# Side-chain swaps in a nanobody against a RelE/ParE family toxin

The starting design is a 124-residue nanobody (VHH) directed at a bacterial RelE/ParE family toxin from a type II toxin-antitoxin system. Its CDR1 loop lies against the target's helices, while CDR2 and CDR3 reach the neighbouring strands. All structures and outcomes here are computational predictions, and none comes from an experiment.

Target sequence: MDKIEKALRKLSPAERKSIKAVLRKIIKREIEGLDIKKLKGRGDIFRVRKGNIRIIYRVNNGETHILNISRRNEQTYDL

Starting nanobody sequence: EVQLLESGGGEVQPGGSLRLSCAASDLAFFLKAMSWYRQAPGKQREWVSTIFAAGKTNYAESVKGRFTISRDNAKNTLYLQMSSLRAEDTAVYYCARLDNRDTDYENPANYDVWGQGTLVTVKP

Predicted starting complex, target first:
């Protein structure tokens, strides 16, 4: 099972709906109002927080790739 | 477990049209770049087209203007609309999912899921 799909399955239905909405915004580059930080030393990698959940993504040539979805108490995704 | 299932293949006259579908069982489909490849008898798999999550598309030169790739993220489905078909388009057509870490969509080694294929035959 894909790592991102596995992460989405672990979320509650309400959390999944909320996180999918954030993911659609990230994909469309409609990031205004999102809690975004650029990860230092990685150049093209960003973190978004939505409540207790973190999304790690990369932008390359205008295309967005979702790398990780995790909770703050879970072992952090290793790039 | 992710599965990709192609359908819509068949026999067609030259100049005809077909629409291929690829159903994905993946919750994360809307986040993935997806491609069509084809393999004619005795040849290597050939890249046909890619569509990215945000909708950007790319096409092999041999199919530009005749084929249209599209996706319906609500239905987890990838499409290939083929028009002005020629005998050289005869092949098994595969849908495939690009690995999140790769941007070279013309390299089949960069794909982590493949469908089983659907046969398109364009009569001579």
């Amino acid at each position: 099972m894909d790592k991102i799909e596995k992460a989405l399955r672990k979320l509650s239905p309400a959390e999944r709906k909320s996180i999918k909405a954030v993911l659609r915004k990230i994909i469309k580059r409609e990031i205004e109002g999102l809690d975004i930080k650029k990860l230092k030393g990685r150049g093209d990698i960003f973190r978004v927080r939505k409540g207790n959940i973190r999304i790690i993504y990369r932008v390359n040539n205008g295309e967005t790739h979702i790398l990780n979805i995790s909770r703050r108490n879970e072992q952090t995704y290793d790039l | 477990e992710v599965q990709l299932l192609e359908s819509g293949g068949g026999e067609v006259q030259p100049g005809g049209s077909l629409r291929l579908s690829c159903a994905a069982s993946d919750l994360a489909f809307f986040l993935k770049a997806m491609s069509w490849y084809r393999q004619a008898p005795g040849k290597q798999r050939e890249w046909v087209s890619t569509i990215f999550a945000a909708g950007k598309t790319n096409y092999a030169e041999s199919v530009k203007g005749r084929f249209t790739i599209s996706r319906d993220n609500a239905k987890n489905t990838l499409y290939l609309q083929m028009s002005s078909l020629r005998a050289e388009d005869t092949a098994v057509y595969y849908c495939a999912r690009l690995d999140n870490r790769d941007t070279d969509y013309e390299n089949p080694a960069n794909y982590d899921v493949w469908g089983q294929g659907t046969l398109v035959t364009v009569k001579p």

Numbering is sequential along each chain and follows no antibody scheme. In CDR1, Leu27 rests on target Glu5 and Arg9, while Phe30 and Leu31 cover a largely hydrophobic patch around target Leu23 and Ile27. Binder Lys32 and Arg97 form salt bridges with target Asp2, which also has the like-charged binder Asp26 and Asp112 nearby. Along the strands, binder Phe52 lies against target Glu63, and binder Asn100 hydrogen-bonds to target His65 and Ile66.

## CDR1 on the target helices

The first candidate, F30R, ranks worse than the starting design. Phe30 lies across target Lys20, Leu23 and Arg24, whereas the arginine variant has no reliable modelled placement. The swap probably gives up hydrophobic contact while bringing a positive charge to an already basic stretch of helix.

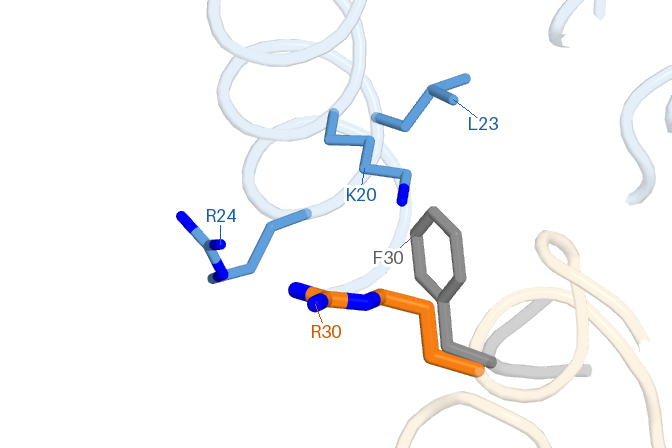
F30R beside target Lys20, Leu23 and Arg24, with the old side chain in gray, the new one in orange and target residues in blue. In every panel, a dashed line is a polar contact in that particular model; some don't hold up in repeat predictions, and the text doesn't count them.

A28K also ranks worse. Ala28 sits against target Glu5, and with lysine there the binding position becomes uncertain. Although lysine could in principle pair with glutamate, its long side chain may not fit here.

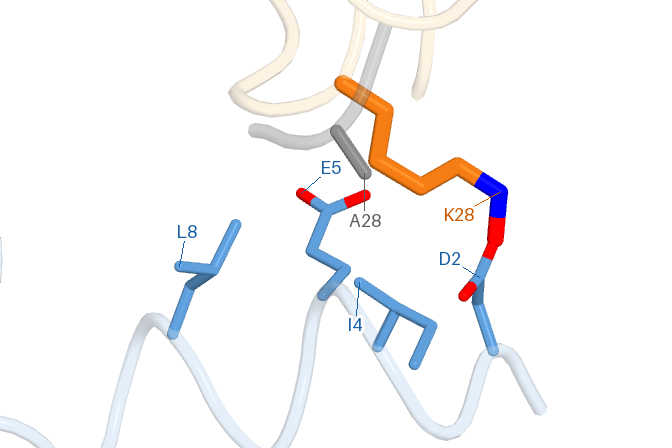
A28K with target Asp2, Ile4, Glu5 and Leu8.

## CDR3 and CDR2 at the target's N-terminus and strands

R97K leaves the ranking about where it was. Arg97 both rests against target Asp2 and forms a salt bridge with it. Lysine keeps only the salt bridge, so the extra contact appears to add little.

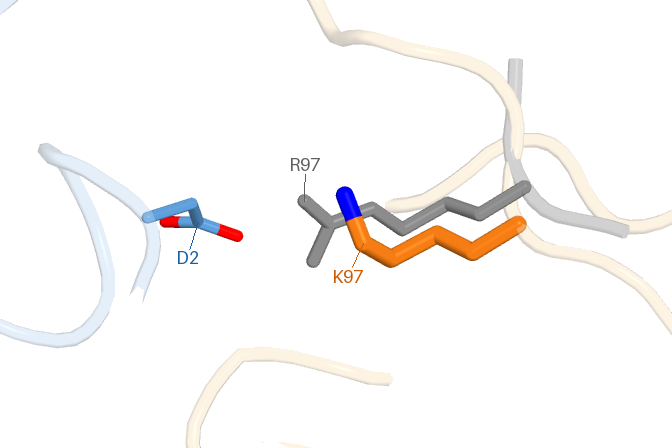
R97K next to target Asp2.

With R101W, the design again ranks about the same. Arg101 only grazes target Arg58, while tryptophan settles against target Leu67. This new hydrophobic contact brings no evident benefit.

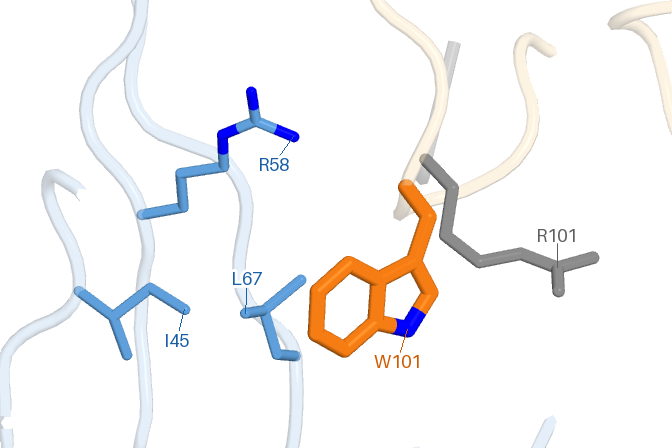
R101W with target Ile45, Arg58 and Leu67.

T103Q makes no appreciable difference. Threonine's contact with target Asn60 disappears, and glutamine finds no lasting partner. Binder Asp112 also ceases to sit near target Asp2, so these changes are either minor or offsetting.

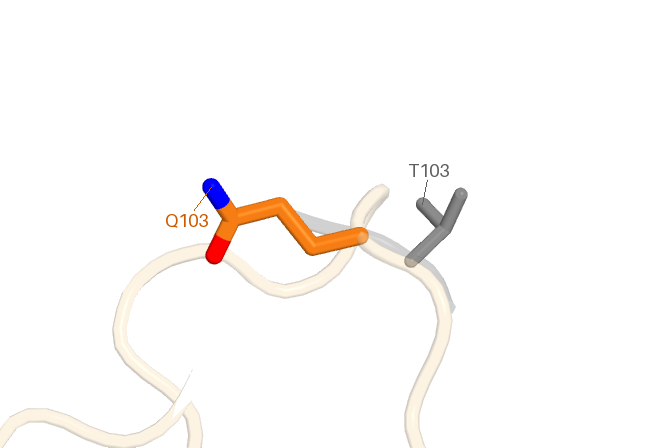
T103Q, with the earlier binder superimposed on the new pose.

F52G ranks level with the starting design. Removing the ring ends this CDR2 residue's contact with target Glu63. An aromatic group against a charged side chain presumably contributes little in the first place.

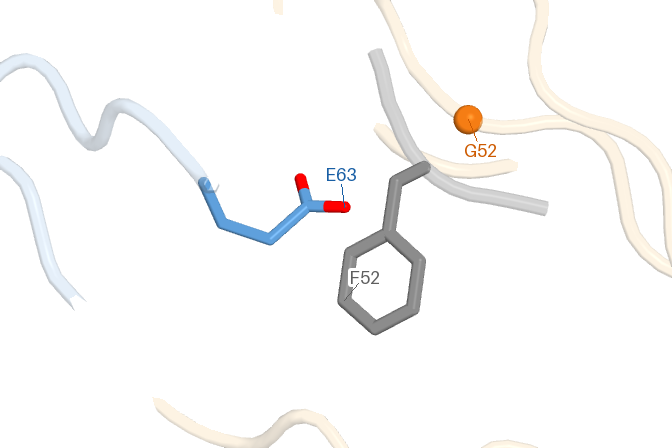
F52G beside target Glu63.

The R101T candidate is likewise about even. Threonine trades a faint contact with target Arg58 for one against target His65, and binder Asp112 is no longer close to target Asp2. Since arginine, tryptophan and threonine rank alike, position 101 appears permissive.

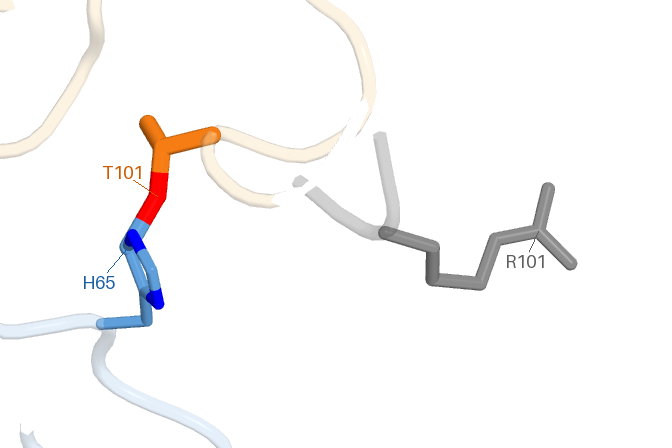
R101T near target His65, with the earlier binder overlaid on the new pose.

N100L has little effect on the ranking. Asn100 hydrogen-bonds through its backbone to target His65 and also bonds to the backbone of target Ile66. Leucine loses these bonds and merely brushes His65, while binder Leu27 gains contact with target Leu8. None of the swaps so far is kept, and the starting design remains the current lead.

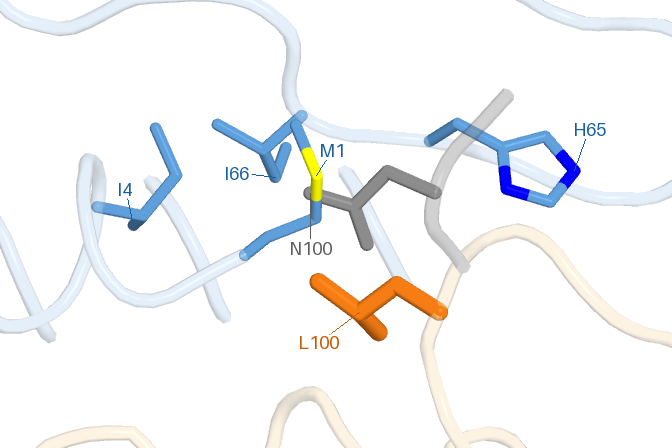
N100L with target Met1, Ile4, His65 and Ile66.

## CDR1 around target Glu5

A28S ranks better and becomes the current lead. Where alanine simply touches target Glu5, serine hydrogen-bonds to it through both backbone and side chain. Neighbouring Leu27 also reaches target Leu8 and Arg16. A hydroxyl is a good donor to a carboxylate, and serine likely supplies one without crowding the site.

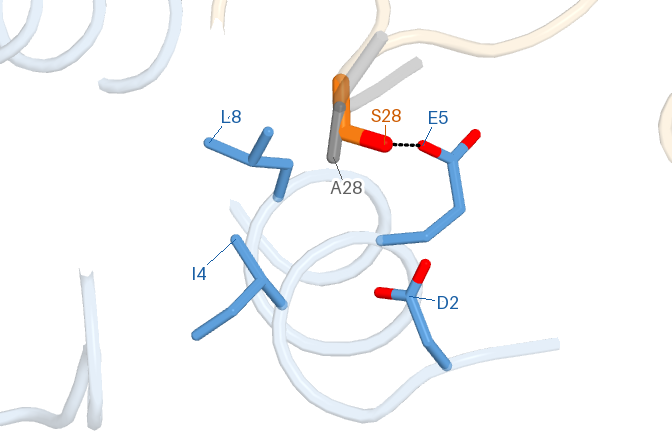
A28S among target Asp2, Ile4, Glu5 and Leu8.

Against this lead, L27N ranks far worse. Leu27 lies against target Glu5, Leu8, Arg9 and Arg16, and its backbone hydrogen-bonds to Glu5. With asparagine, no dependable complex emerges. A short polar amide is probably a poor substitute on a surface formed by leucine and the aliphatic parts of charged side chains.

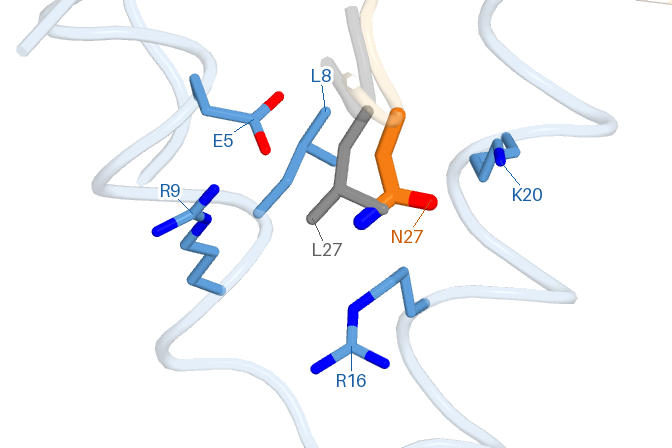
L27N with target Glu5, Leu8, Arg9, Arg16 and Lys20.

D26K ranks far worse as well. Asp26 sits near the like-charged target Glu5, so reversing its charge might seem helpful, yet the lysine variant cannot be placed with confidence. The contacts do not explain this result.

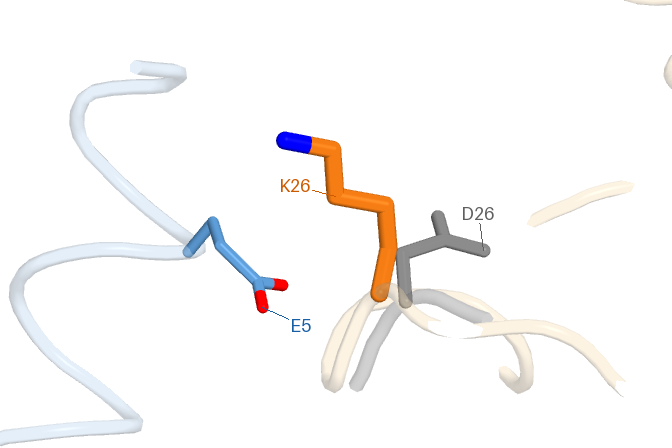
D26K beside target Glu5.

## CDR3 near target His65

D102R ranks better and joins Ser28 in the current lead. Asp102 has no persistent target contact, and arginine only skims target His65. Elsewhere, binder Lys56 meets target Glu63, binder Asn100 regains its bond to the backbone of target Ile66, and binder Thr103 returns to target Asn60. The benefit may therefore be indirect, arising from the loss of a negative charge or a shift in the loop.

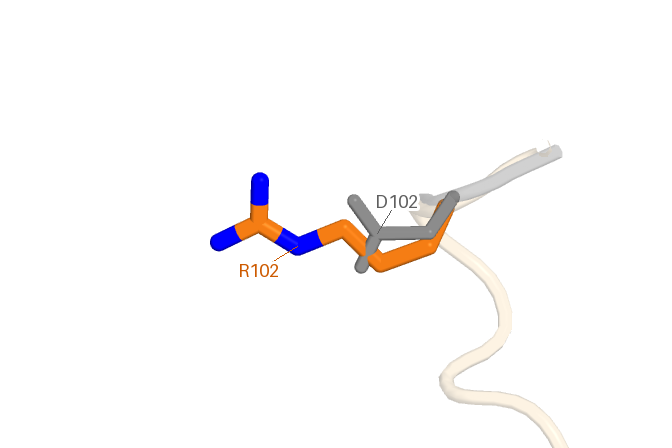
D102R, with the earlier binder superimposed on the new pose.

## Polar positions across the loops

S28T ranks worse than the current lead. Threonine loses serine's hydrogen bonds to target Glu5, bonding instead to target Asp2 and pressing against Ile4 and Glu5. Its extra methyl group plausibly prevents the geometry that serine adopts, so a hydroxyl alone seems insufficient.

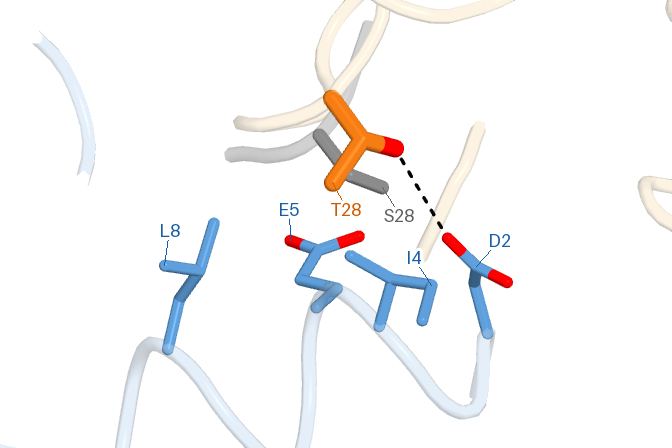
S28T with target Asp2, Ile4, Glu5 and Leu8.

The paired swap F52R+R102T ranks about the same. Arg52 keeps the contact with target Glu63 and adds a salt bridge, while Thr102 loses the light touch on target His65. Binder Lys56 and Thr103 also lose their target contacts. The new salt bridge thus accompanies no net gain, and the pair is not kept.

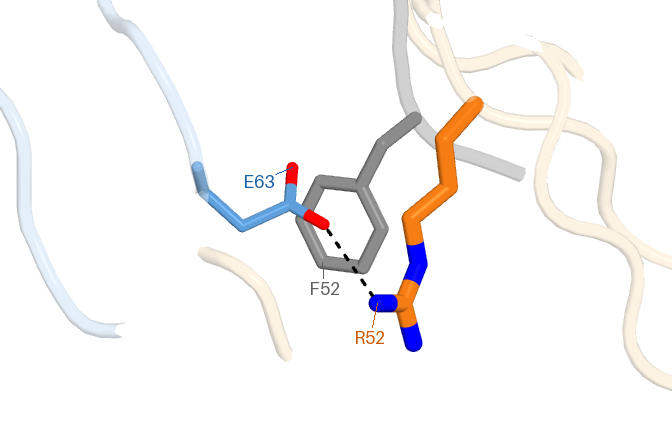
F52R next to target Glu63.

R97H+R102L also ties with the current lead and is set aside. Histidine retains only a faint contact with target Asp2 in place of the salt bridge, and leucine grazes target His65 much as arginine does. Binder Leu27 regains target Arg16, while binder Thr103 leaves target Asn60. The salt bridge from position 97 seems dispensable, at least in this combination.

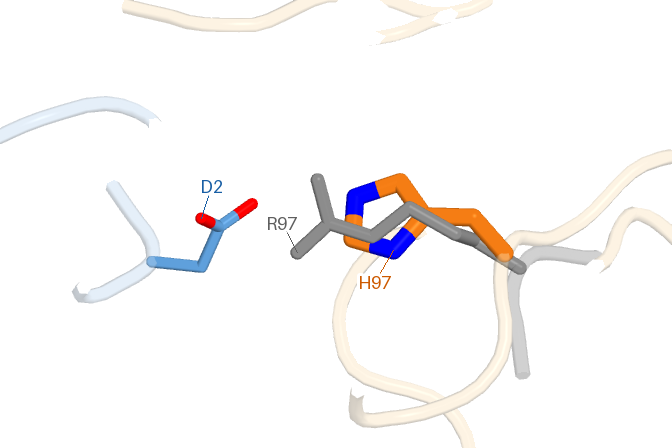
R97H next to target Asp2.

On its own, R102T leaves the ranking essentially unchanged, so Arg102 stays. Threonine brushes target His65, binder Leu27 regains target Arg16, and the contacts of binder Lys56 and Thr103 drop away. This suggests that the gain from D102R owes more to removing aspartate than to arginine or those peripheral contacts. It also implies that F52R is roughly neutral in the earlier pair.

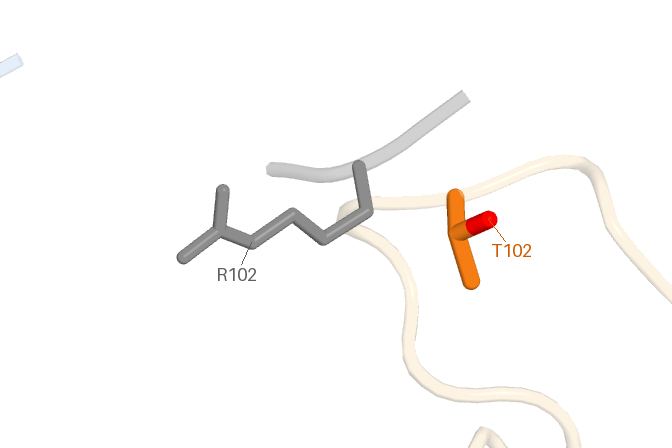
Close-up of the R102T swap in the binder.

## CDR1 at the target's N-terminus and hydrophobic patch

The S28K candidate ranks far worse. It gives up the serine that hydrogen-bonds to target Glu5, and its placement on the target is unresolved. Together with A28K and S28T, this points to a site with little spare room.

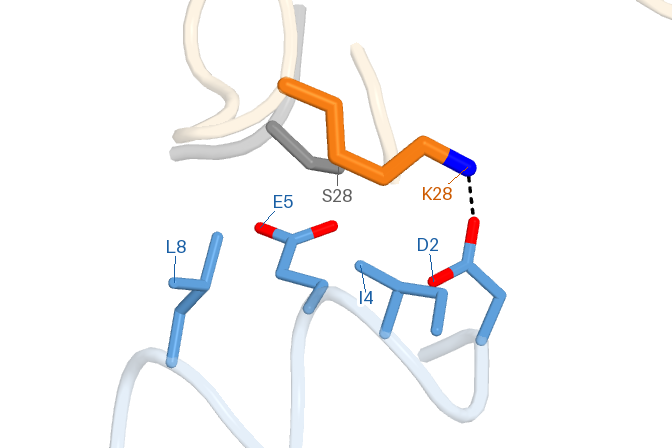
S28K with target Asp2, Ile4, Glu5 and Leu8.

L31F+K32R ranks far better, and both swaps enter the current lead. Phe31 keeps leucine's contacts with target Leu23, Ile27 and Ile66 and extends to Ile4 and Leu8, consistent with a larger ring filling the hydrophobic patch more fully. Arg32 maintains the salt bridge to target Asp2.

The surroundings adjust too. Binder Val2 now rests on target Glu5, while binder Leu27 keeps only its backbone bond to that residue. Binder Phe30 reaches target Ile27, and binder Asn100 adds a hydrogen bond to the backbone of target Leu67. This candidate alone cannot apportion the gain between the swaps.

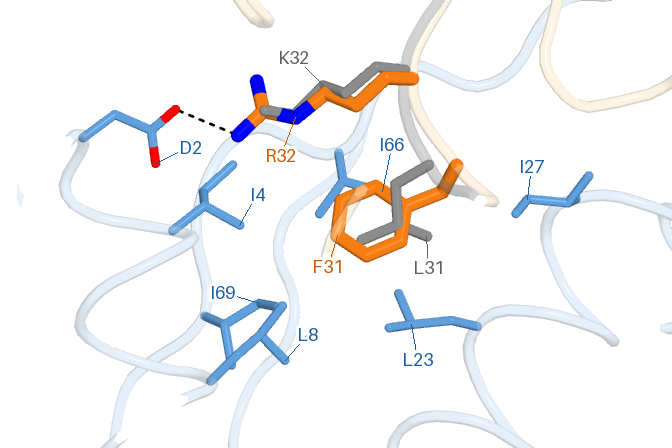
L31F+K32R with target Asp2, Ile4, Leu8, Leu23, Ile27, Ile66 and Ile69.

R32K, made with Phe31 in place, ranks far worse and is not kept. Lysine still forms the salt bridge with target Asp2, but binder Leu27 replaces Val2 against target Glu5, and binder Asn100 loses its bond to target Leu67. Arginine therefore matters in this background, apparently for more than its charge. Its broad guanidinium group may hold Asp2 in a geometry that seats the rest of the interface better. Whether Arg32 would help as much without Phe31 is untested.

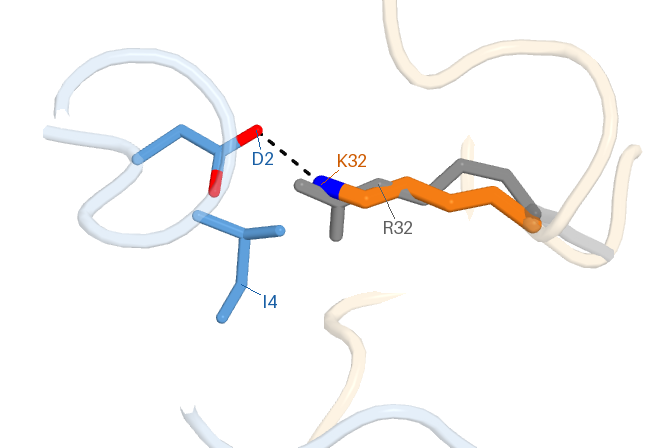
R32K beside target Asp2 and Ile4.

## The whole interface

The best design overall carries A28S+L31F+K32R+D102R. It ranks far better than the starting design, and its interface is predicted with confidence.

Final nanobody sequence: EVQLLESGGGEVQPGGSLRLSCAASDLSFFFRAMSWYRQAPGKQREWVSTIFAAGKTNYAESVKGRFTISRDNAKNTLYLQMSSLRAEDTAVYYCARLDNRRTDYENPANYDVWGQGTLVTVKP

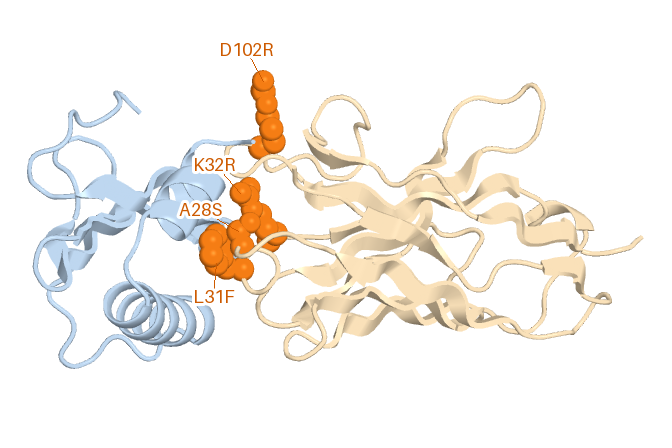
The final complex, with the target in pale blue, the binder in pale orange and the side chains that differ from the start as orange spheres.

## What the target wants from a binder

The predictions favor an interface carried mainly by CDR1. Binder positions 27 and 30 suit hydrophobic side chains, with leucine against target Leu8 and Arg9 and phenylalanine across the helix around target Leu23. Position 28 suits serine, a small hydrogen-bond donor to target Glu5. The largest predicted gain comes from pairing phenylalanine at 31, in the hydrophobic patch, with arginine at 32, facing target Asp2.

CDR2 and CDR3 appear more tolerant. The swaps tried at binder positions 52, 97, 100, 101 and 103 change the ranking little, even when contacts appear or vanish. Position 102 accepts arginine, threonine or, in a paired swap, leucine, but fares worse with aspartate.

In CDR1, the predictions disfavor asparagine at 27, threonine or lysine in place of serine at 28, arginine at 30, and lysine at 32 alongside Phe31. They also favor keeping Asp26 over lysine, despite the nearby target Glu5. On this target, side-chain size and shape appear to be better guides than charge matching alone.